The surface this antibody Fv covered was a mostly helical patch on a transcriptional regulator from Pseudomonadota, mixing nonpolar side chains with acidic and basic ones and taking in some neighbouring loop residues.

Target sequence: MTTRQKDYLQATKTALGANTWDELAEMAGVAPRALKTYRMPEGSGDYRTMPRPMQKVFEMLLAEKKKEG

Starting Fv: VH: EVQLQQSGAELVKPGASVKLSCKASGYTSKAYYIYWVKQRPGQGPEWIGEIFVVDGTTKFNEKFKSKATLTVDKSSSTAYIQLSSLTSEDSAVYYCSSPVFPGSAFKEVFYWGQGTTLTVSS VL: DVVMTQTPKFLLVSAGDRVTITCKASQSVDRYVAWYQQKPGQSPKLLIYYASNRFTGVPDRFTGSGYGTDFTFTISAVQAEDLAVYFCQQYFSIVPTFGGGTKLEIK

Predicted starting complex, target first:
């Protein structure tokens, strides 16, 4: 039922038009290394739960993109 | 600078409902969140929930989900909290608060309204 | 919900003393901790965000540190105007939570 963090980030990258993960990181003002930890498989020792502030930044960016309609 | 101006103090009877307002200004983007926070005397604040102004999407602390309804009027940049079935436990100061993200997500900073005192008394 | 256990609940100190307040989170919150000052009858005022960053206009005597679960807030030389209640807040999780507060009084 709950969307996996990596699937959410892939969908967000596509919706924001980022061609690379580094581009998405730049759009969100986040270090590329941090973004990589959020994309790891949930069983990985390198996986990190995405903090709520990061989620809010993506939600704000997605909302700005939709206004271009 | 972000500014949050809240409505005036309320004195209400048990069982009634009340609607408190928070007028927001000073944002550089139209996509922002408004938080609501409850604080009883001598206690730490409790986060009630948030509303995303763009589309009205809400998230709640489960404790308050049946007590509070959050809405926003985009044309007036005003957020509202409605508190229902009031009891003396609802007497508190209610704050609106708002995060701003200068530069990056981990640099989230918070602005606060001046607070609205709600007194529930028979 | 992440529980923020704040200690001490009360401090009585002399002007010029060093004050240390701690918050312990029930699970890791990375650096997503803020510290607030709340004077009587006023709304909370942000002092520190992201564990260690001073908000604009906050004097240098206020510092924060920590990562994960253990966080510290320090006033290096307390002034009379620092009389207030101080709170930590985690904002890592969907539901942000606050410490119970520390009331600071000056002799």
């Amino acid at each position: 039922m709950t969307t996996r963090q990596k699937d959410y980030l892939q969908a967000t990258k596509t919706a924001l038009g980022a061609n690379t993960w580094d581009e998405l990181a730049e759009m969100a003002g986040v270090a590329p290394r941090a973004l990589k930890t959020y994309r790891m498989p949930e069983g990985s020792g390198d996986y990190r739960t995405m903090p709520r502030p990061m989620q809010k930044v993506f939600e704000m960016l997605l909302a700005e993109k939709k206004k271009e309609g | 600078e972000v500014q949050l101006q809240q409505s005036g103090a309320e004195l209400v009877k048990p069982g009634a409902s009340v609607k408190l307002s928070c007028k927001a200004s000073g944002y550089t983007s139209k996509a922002y969140y408004i938080y609501w926070v409850k604080q009883r005397p001598g206690q730490g604040p409790e986060w009630i929930g948030e509303i995303f102004v763009v589309d009205g999407t809400t998230k709640f602390n489960e404790k308050f989900k049946s007590k509070a309804t959050l809405t926003v009027d985009k044309s007036s940049s005003t957020a509202y909290i409605q508190l229902s079935s009031l009891t003396s436990e609802d007497s508190a100061v209610y704050y609106c608060s708002s995060p701003v993200f200068p530069g990056s997500a981990f640099k989230e900073v918070f602005y606060w309204g001046q607070g609205t005192t709600l007194t529930v008394s028979s | 919900d992440v529980v923020m256990t704040q200690t001490p609940k009360f401090l009585l100190v002399s002007a010029g003393d060093r004050v240390t307040i701690t918050c312990k989170a029930s699970q890791s919150v990375d650096r997503y901790v803020a510290w607030y000052q709340q004077k009587p009858g006023q709304s909370p005022k942000l002092l520190i965000y992201y564990a260690s960053n001073r908000f604009t206009g906050v004097p240098d005597r206020f510092t924060g540190s920590g990562y994960g679960t253990d966080f510290t807030f320090t006033i290096s030389a307390v002034q009379a105007e620092d009389l207030a209640v101080y709170f930590c807040q985690q904002y890592f999780s969907i539901v942000p939570t606050f410490g119970g507060g520390t009331k600071l009084e000056i002799k």

Nobody measured binding here; every structure and outcome came from a structure prediction model. Numbering runs sequentially along each chain, without an antibody numbering scheme. Each variant was compared with the parent, meaning the best design up to that point.

The first variant combined heavy-chain S29N and Y33K in CDR-H1. The serine had hydrogen-bonded to target E64, while the tyrosine lay against target K56 and M60 and hydrogen-bonded to E59. Together they were predicted to diminish binding sharply. The complex could not be modelled with confidence, so there were no new contacts to interpret. Replacing a ring with a positive charge beside target K56 was a plausible problem, but S29N could also have contributed.

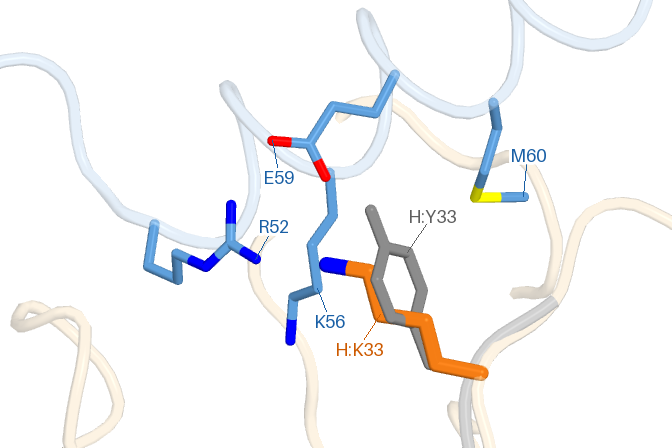
Heavy-chain Y33K laid onto the parent's pose near target R52, K56, E59 and M60, with the old side chain gray, the new one orange and target residues blue. In every panel, a dashed line is a polar contact in that particular model; the description keeps to bonds found in a majority of the models.

Light-chain Y32A changed a CDR-L1 tyrosine that rested on target P51 and P53. The predicted effect was negative. Alanine made no lasting contact, and target K56 traded its salt bridge with heavy-chain E108 for one with heavy-chain E50. Aromatic rings stack well on prolines, and a methyl group was probably too short to substitute.

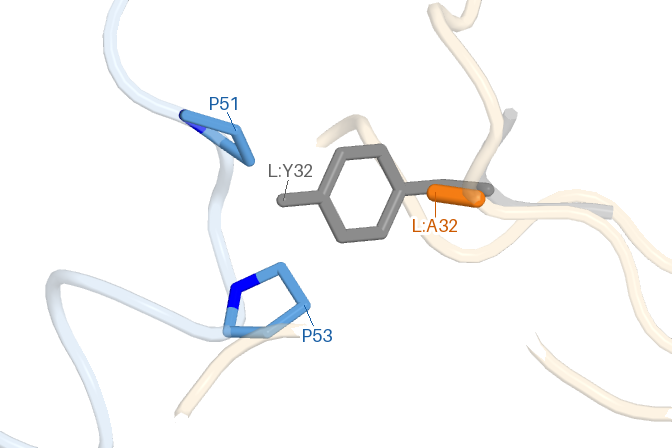
Light-chain Y32A beside target P51 and P53.

Light-chain Y32F removed only the hydroxyl from that same proline-facing ring. It was predicted to boost binding and became the parent. Phenylalanine touched the same two prolines, so the contacts did not explain the gain; perhaps a less polar ring suited this nonpolar spot.

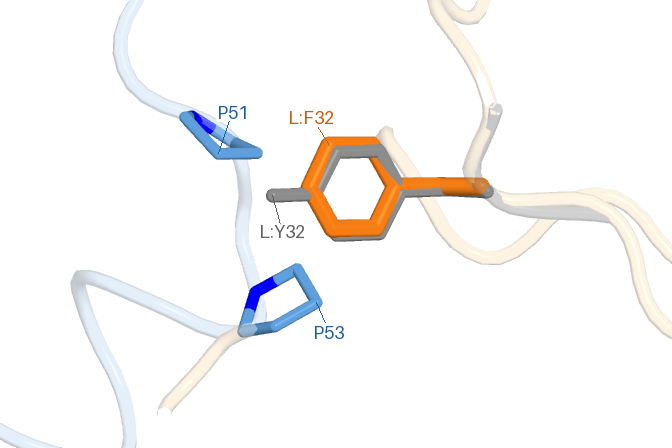
Light-chain Y32F beside target P51 and P53.

Heavy-chain K30T replaced a CDR-H1 lysine that sat near the like charge of target K67. Predicted binding was essentially unchanged, and the parent stayed. Threonine hydrogen-bonded to K67, but heavy-chain Y33 lost its bond to target E59, which may have offset any benefit.

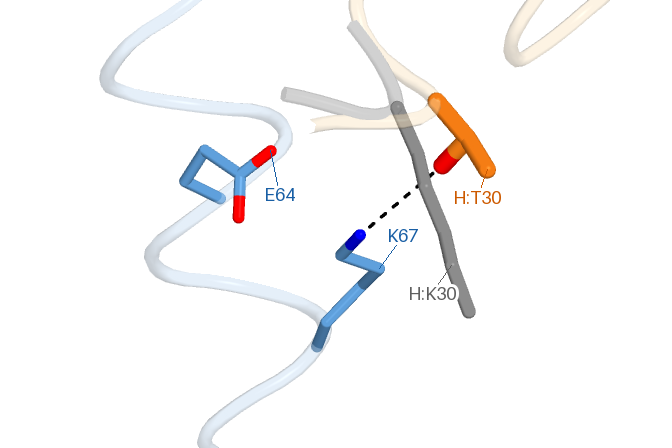
Heavy-chain K30T near target E64 and K67.

Next came heavy-chain F106Y with light-chain I94T. The CDR-H3 phenylalanine had packed against target V30, A34 and M54, whereas the CDR-L3 isoleucine only grazed target R52. The predicted effect was positive, and both were carried forward. Tyrosine kept the V30 and M54 contacts and added a hydrogen bond to the backbone of target A31, although heavy-chain S104 lost one to target G29. Threonine still just brushed R52. The tyrosine's new bond looked the likelier cause, but the substitutions were not separated.

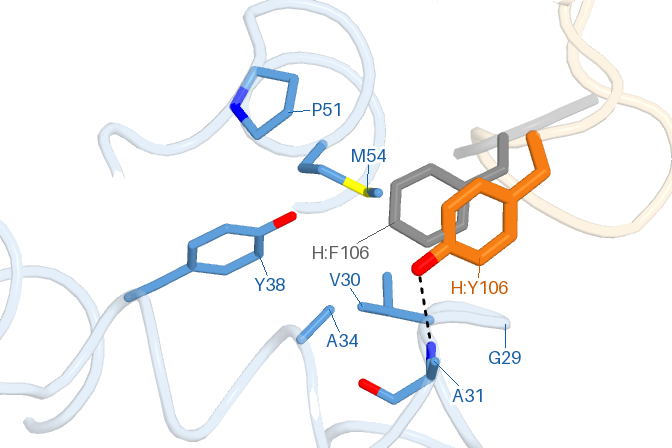
Heavy-chain F106Y among target V30, A31, A34 and M54.

Heavy-chain E108M altered a CDR-H3 glutamate that touched target P53 and formed a salt bridge with K56. Its predicted effect was neutral, and it was not kept. Methionine maintained the P53 contact while heavy-chain E50 took over pairing with K56, which may be why the glutamate was dispensable.

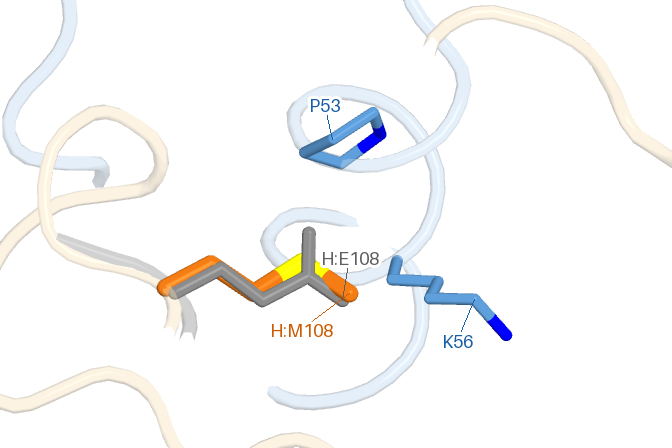
Heavy-chain E108M beside target P53 and K56.

Another variant combined heavy-chain K30T, A31L and E108M. In the parent, the lysine skimmed target E64 and K67, the alanine touched M60, and the glutamate met P53 and K56. Predicted binding again held level, leaving the parent in place. Methionine packed against P53 and K56, but neither threonine nor leucine engaged the target steadily. Heavy-chain Y32 picked up target M60 and E64 as heavy-chain S29 let go of E64, suggesting that CDR-H1 had exchanged one set of contacts for a comparable one.

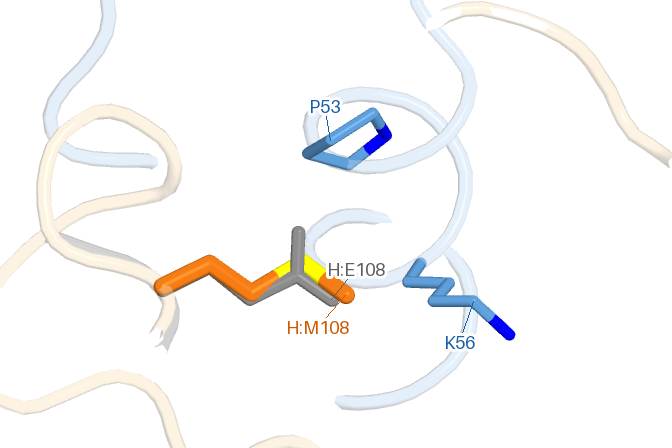
Heavy-chain E108M, one of this variant's three substitutions, with target P53 and K56.

Heavy-chain F52N was then paired with light-chain F92M. The first ring, in CDR-H2, covered target E59, M60 and A63. The second, in CDR-L3, touched target T49 and P51, and its backbone hydrogen-bonded to that of R52. The pair was predicted to diminish binding. Asparagine held no steady contact, while methionine retained P51 and the backbone bond. Losing the ring over the target helix therefore seemed the more probable cause, though both had changed at once.

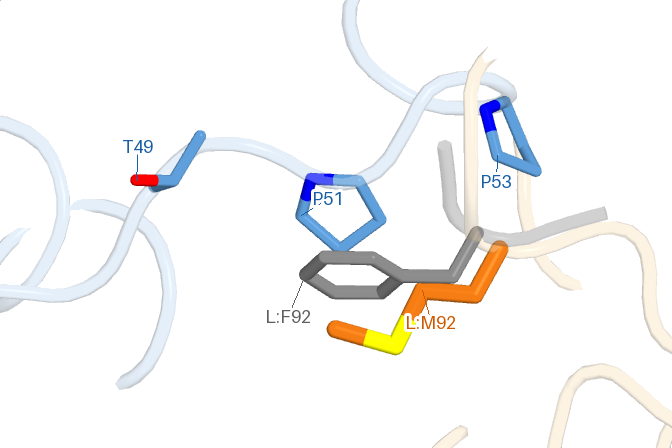
Light-chain F92M near target T49, P51 and P53.

Heavy-chain F101P and Y106K were tried with light-chain T94P. In CDR-H3, F101 spanned target P53, K56, V57 and M60, and Y106 contacted V30, M54 and the A31 backbone; the light-chain threonine hardly reached target R52. The predicted effect was negative. The heavy-chain proline reached only V57 and M60, the lysine made no stable contact, and the light-chain proline remained marginal. Stripping two rings from a largely hydrophobic surface probably did the damage, although no substitution could be singled out.

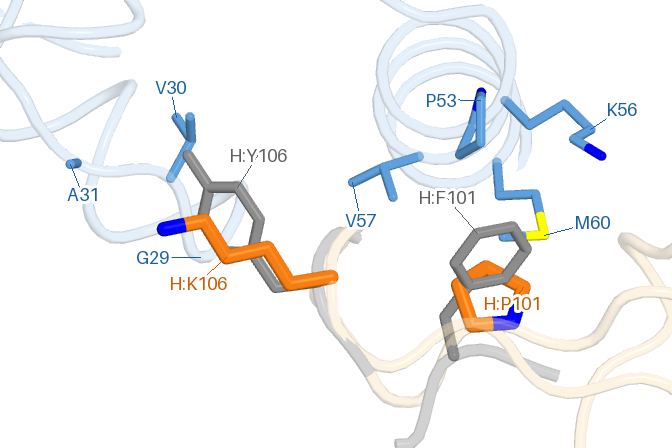
Heavy-chain F101P and Y106K facing target V30, A31, P53, K56, V57 and M60.

The next variant brought together heavy-chain A105P and E108M with light-chain D30E. The CDR-H3 alanine had touched target P53 and M54, the glutamate contacted P53 and K56, and the CDR-L1 aspartate had no regular partner. This combination was predicted to boost binding, and all three entered the parent. Proline extended its contacts to target G29, V30 and V57, methionine lay against P53 and K56, and light-chain E30 brushed target T49 and P51. Heavy-chain E50 again paired with K56, and light-chain F32 now reached target M54. Since E108M alone had been neutral, the proline was the leading explanation, possibly by filling space while stiffening the loop, but it was not isolated.

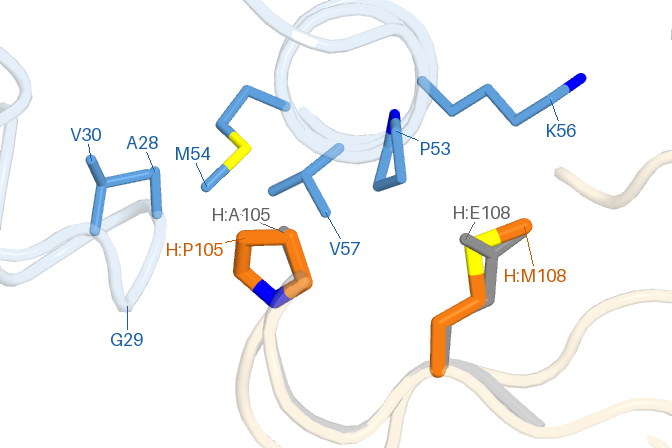
Heavy-chain A105P and E108M against target G29, V30, P53, M54, K56 and V57.

Light-chain F32R put arginine in place of the ring covering target P51, P53 and M54. The predicted effect was strongly negative. Arginine touched only P51, and heavy-chain P105 and Y106 lost contacts with target V30 and M54, respectively. A flexible, charged side chain apparently fitted this nonpolar patch poorly and unsettled its neighbours.

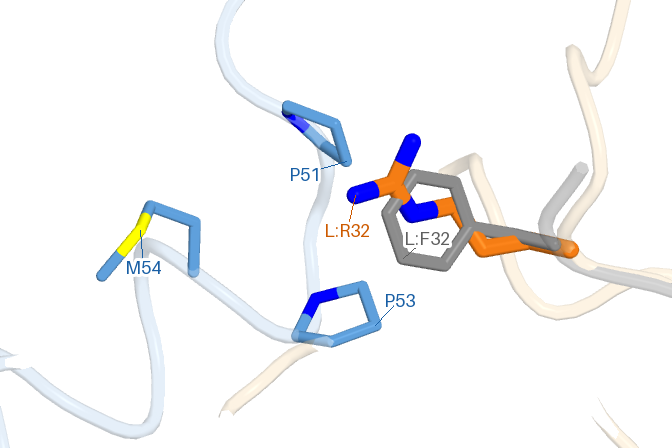
Light-chain F32R near target P51, P53 and M54.

Heavy-chain P105L replaced the proline nestled among target G29, V30, P53, M54 and V57. It was predicted to diminish binding. Leucine kept V30, P53 and M54 and formed backbone hydrogen bonds with target A28 and G29. However, heavy-chain F101 came away from target P53 and K56, and heavy-chain Y33 lost its bond to E59. The bulkier, less constrained residue may have reshaped CDR-H3 at the expense of established contacts.

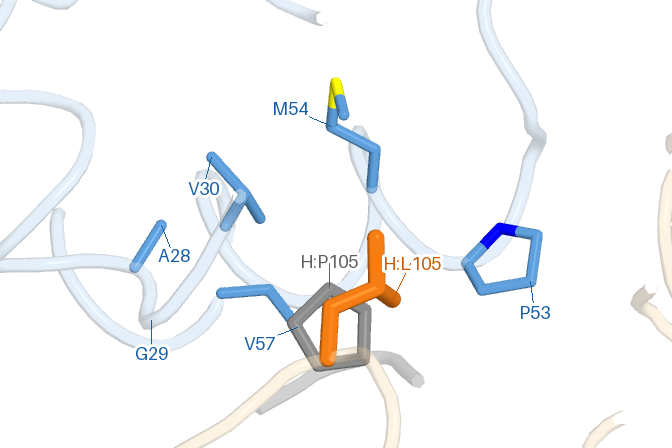
Heavy-chain P105L among target A28, G29, V30, P53, M54 and V57.

Heavy-chain Y33T and Y106F changed two tyrosines. The first contacted target K56, E59 and M60, and the second lay on V30, A31 and M54 with a hydrogen bond to the A31 backbone. The predicted effect was negative. Threonine touched and hydrogen-bonded to K56 but missed E59 and M60, while phenylalanine retained only V30. Heavy-chain E50 also ended up near the like charge of target E59. Either lost tyrosine could have accounted for the decline.

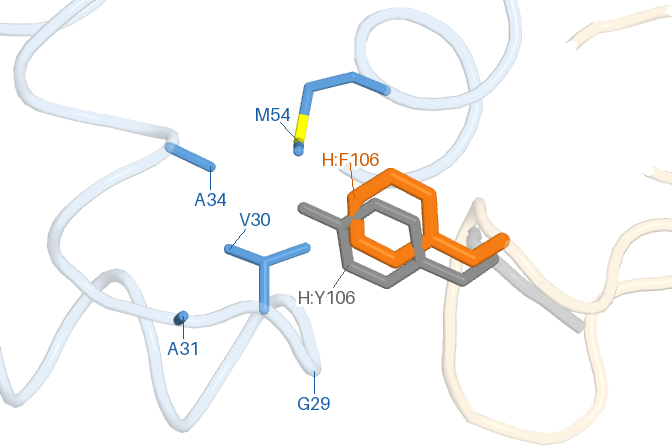
Heavy-chain Y106F near target V30, A31, A34 and M54.

Heavy-chain F52Y and P105V altered the ring on target E59, M60 and A63 and the proline on G29, V30, P53, M54 and V57. These substitutions were predicted to diminish binding. Tyrosine hydrogen-bonded to the E59 backbone but left M60 and A63, and valine no longer reached G29 or V30. Target M54 also lost contact with heavy-chain Y106 and light-chain F32. Reduced nonpolar packing probably outweighed the new bond, with the share of each substitution unresolved.

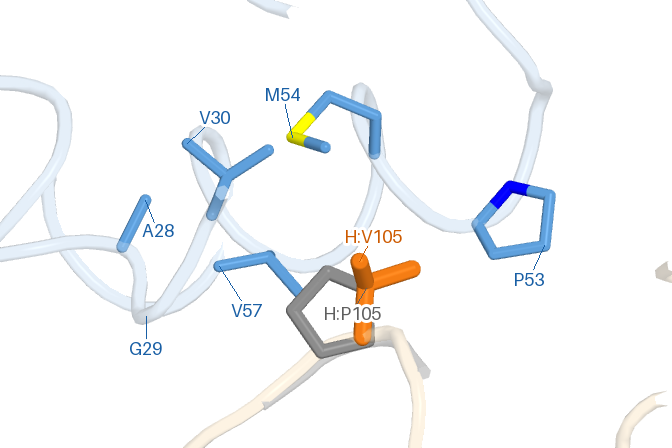
Heavy-chain P105V among target G29, V30, P53, M54 and V57.

Light-chain F92M was also tested alone, where phenylalanine touched target P51 and made a backbone hydrogen bond with R52. The predicted effect was neutral, so the parent was retained. Methionine preserved both interactions, suggesting that the ring was optional and pointing further toward heavy-chain F52N as the problem in the earlier pairing.

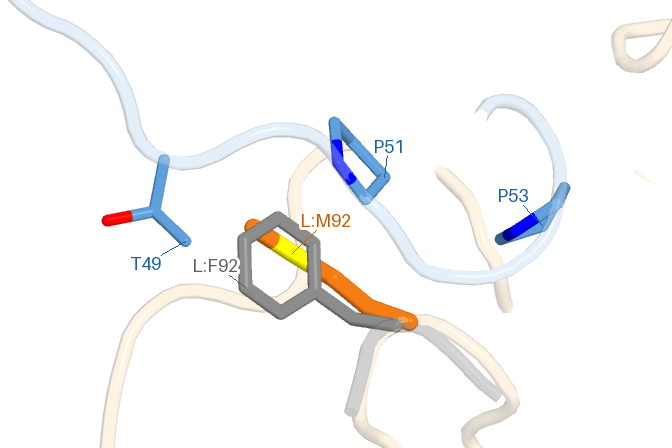
Light-chain F92M, as a single substitution, near target T49, P51 and P53.

The best design overall carried heavy-chain A105P, F106Y and E108M with light-chain D30E, Y32F and I94T. It was predicted to bind far better than the starting Fv, with a confidently modelled interface.

Final Fv: VH: EVQLQQSGAELVKPGASVKLSCKASGYTSKAYYIYWVKQRPGQGPEWIGEIFVVDGTTKFNEKFKSKATLTVDKSSSTAYIQLSSLTSEDSAVYYCSSPVFPGSPYKMVFYWGQGTTLTVSS VL: DVVMTQTPKFLLVSAGDRVTITCKASQSVERFVAWYQQKPGQSPKLLIYYASNRFTGVPDRFTGSGYGTDFTFTISAVQAEDLAVYFCQQYFSTVPTFGGGTKLEIK

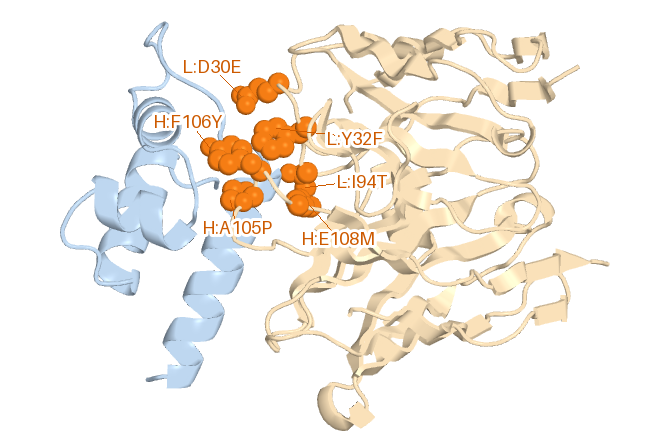
The whole final complex, with the target pale blue, the binder pale orange and side chains that differ from the start as orange spheres.

For this target, the predictions favored close nonpolar packing across P51, P53, M54, V57 and M60, extending to the loop around V30. The clearest preferences were phenylalanine at light-chain 32, over the target prolines, and proline at heavy-chain 105. Evidence from combined substitutions also supported phenylalanines at heavy-chain 52 and 101, and tyrosines at heavy-chain 33 and 106, where a ring could both pack and hydrogen-bond. In the best model, heavy-chain E50 paired with target R52 and K56, while heavy-chain 30 and 108 and light-chain 92 had tolerated the alternatives tried. The predictions argued against shrinking the central rings, placing positive charges on the nonpolar patch, or giving up packing for an extra hydrogen bond.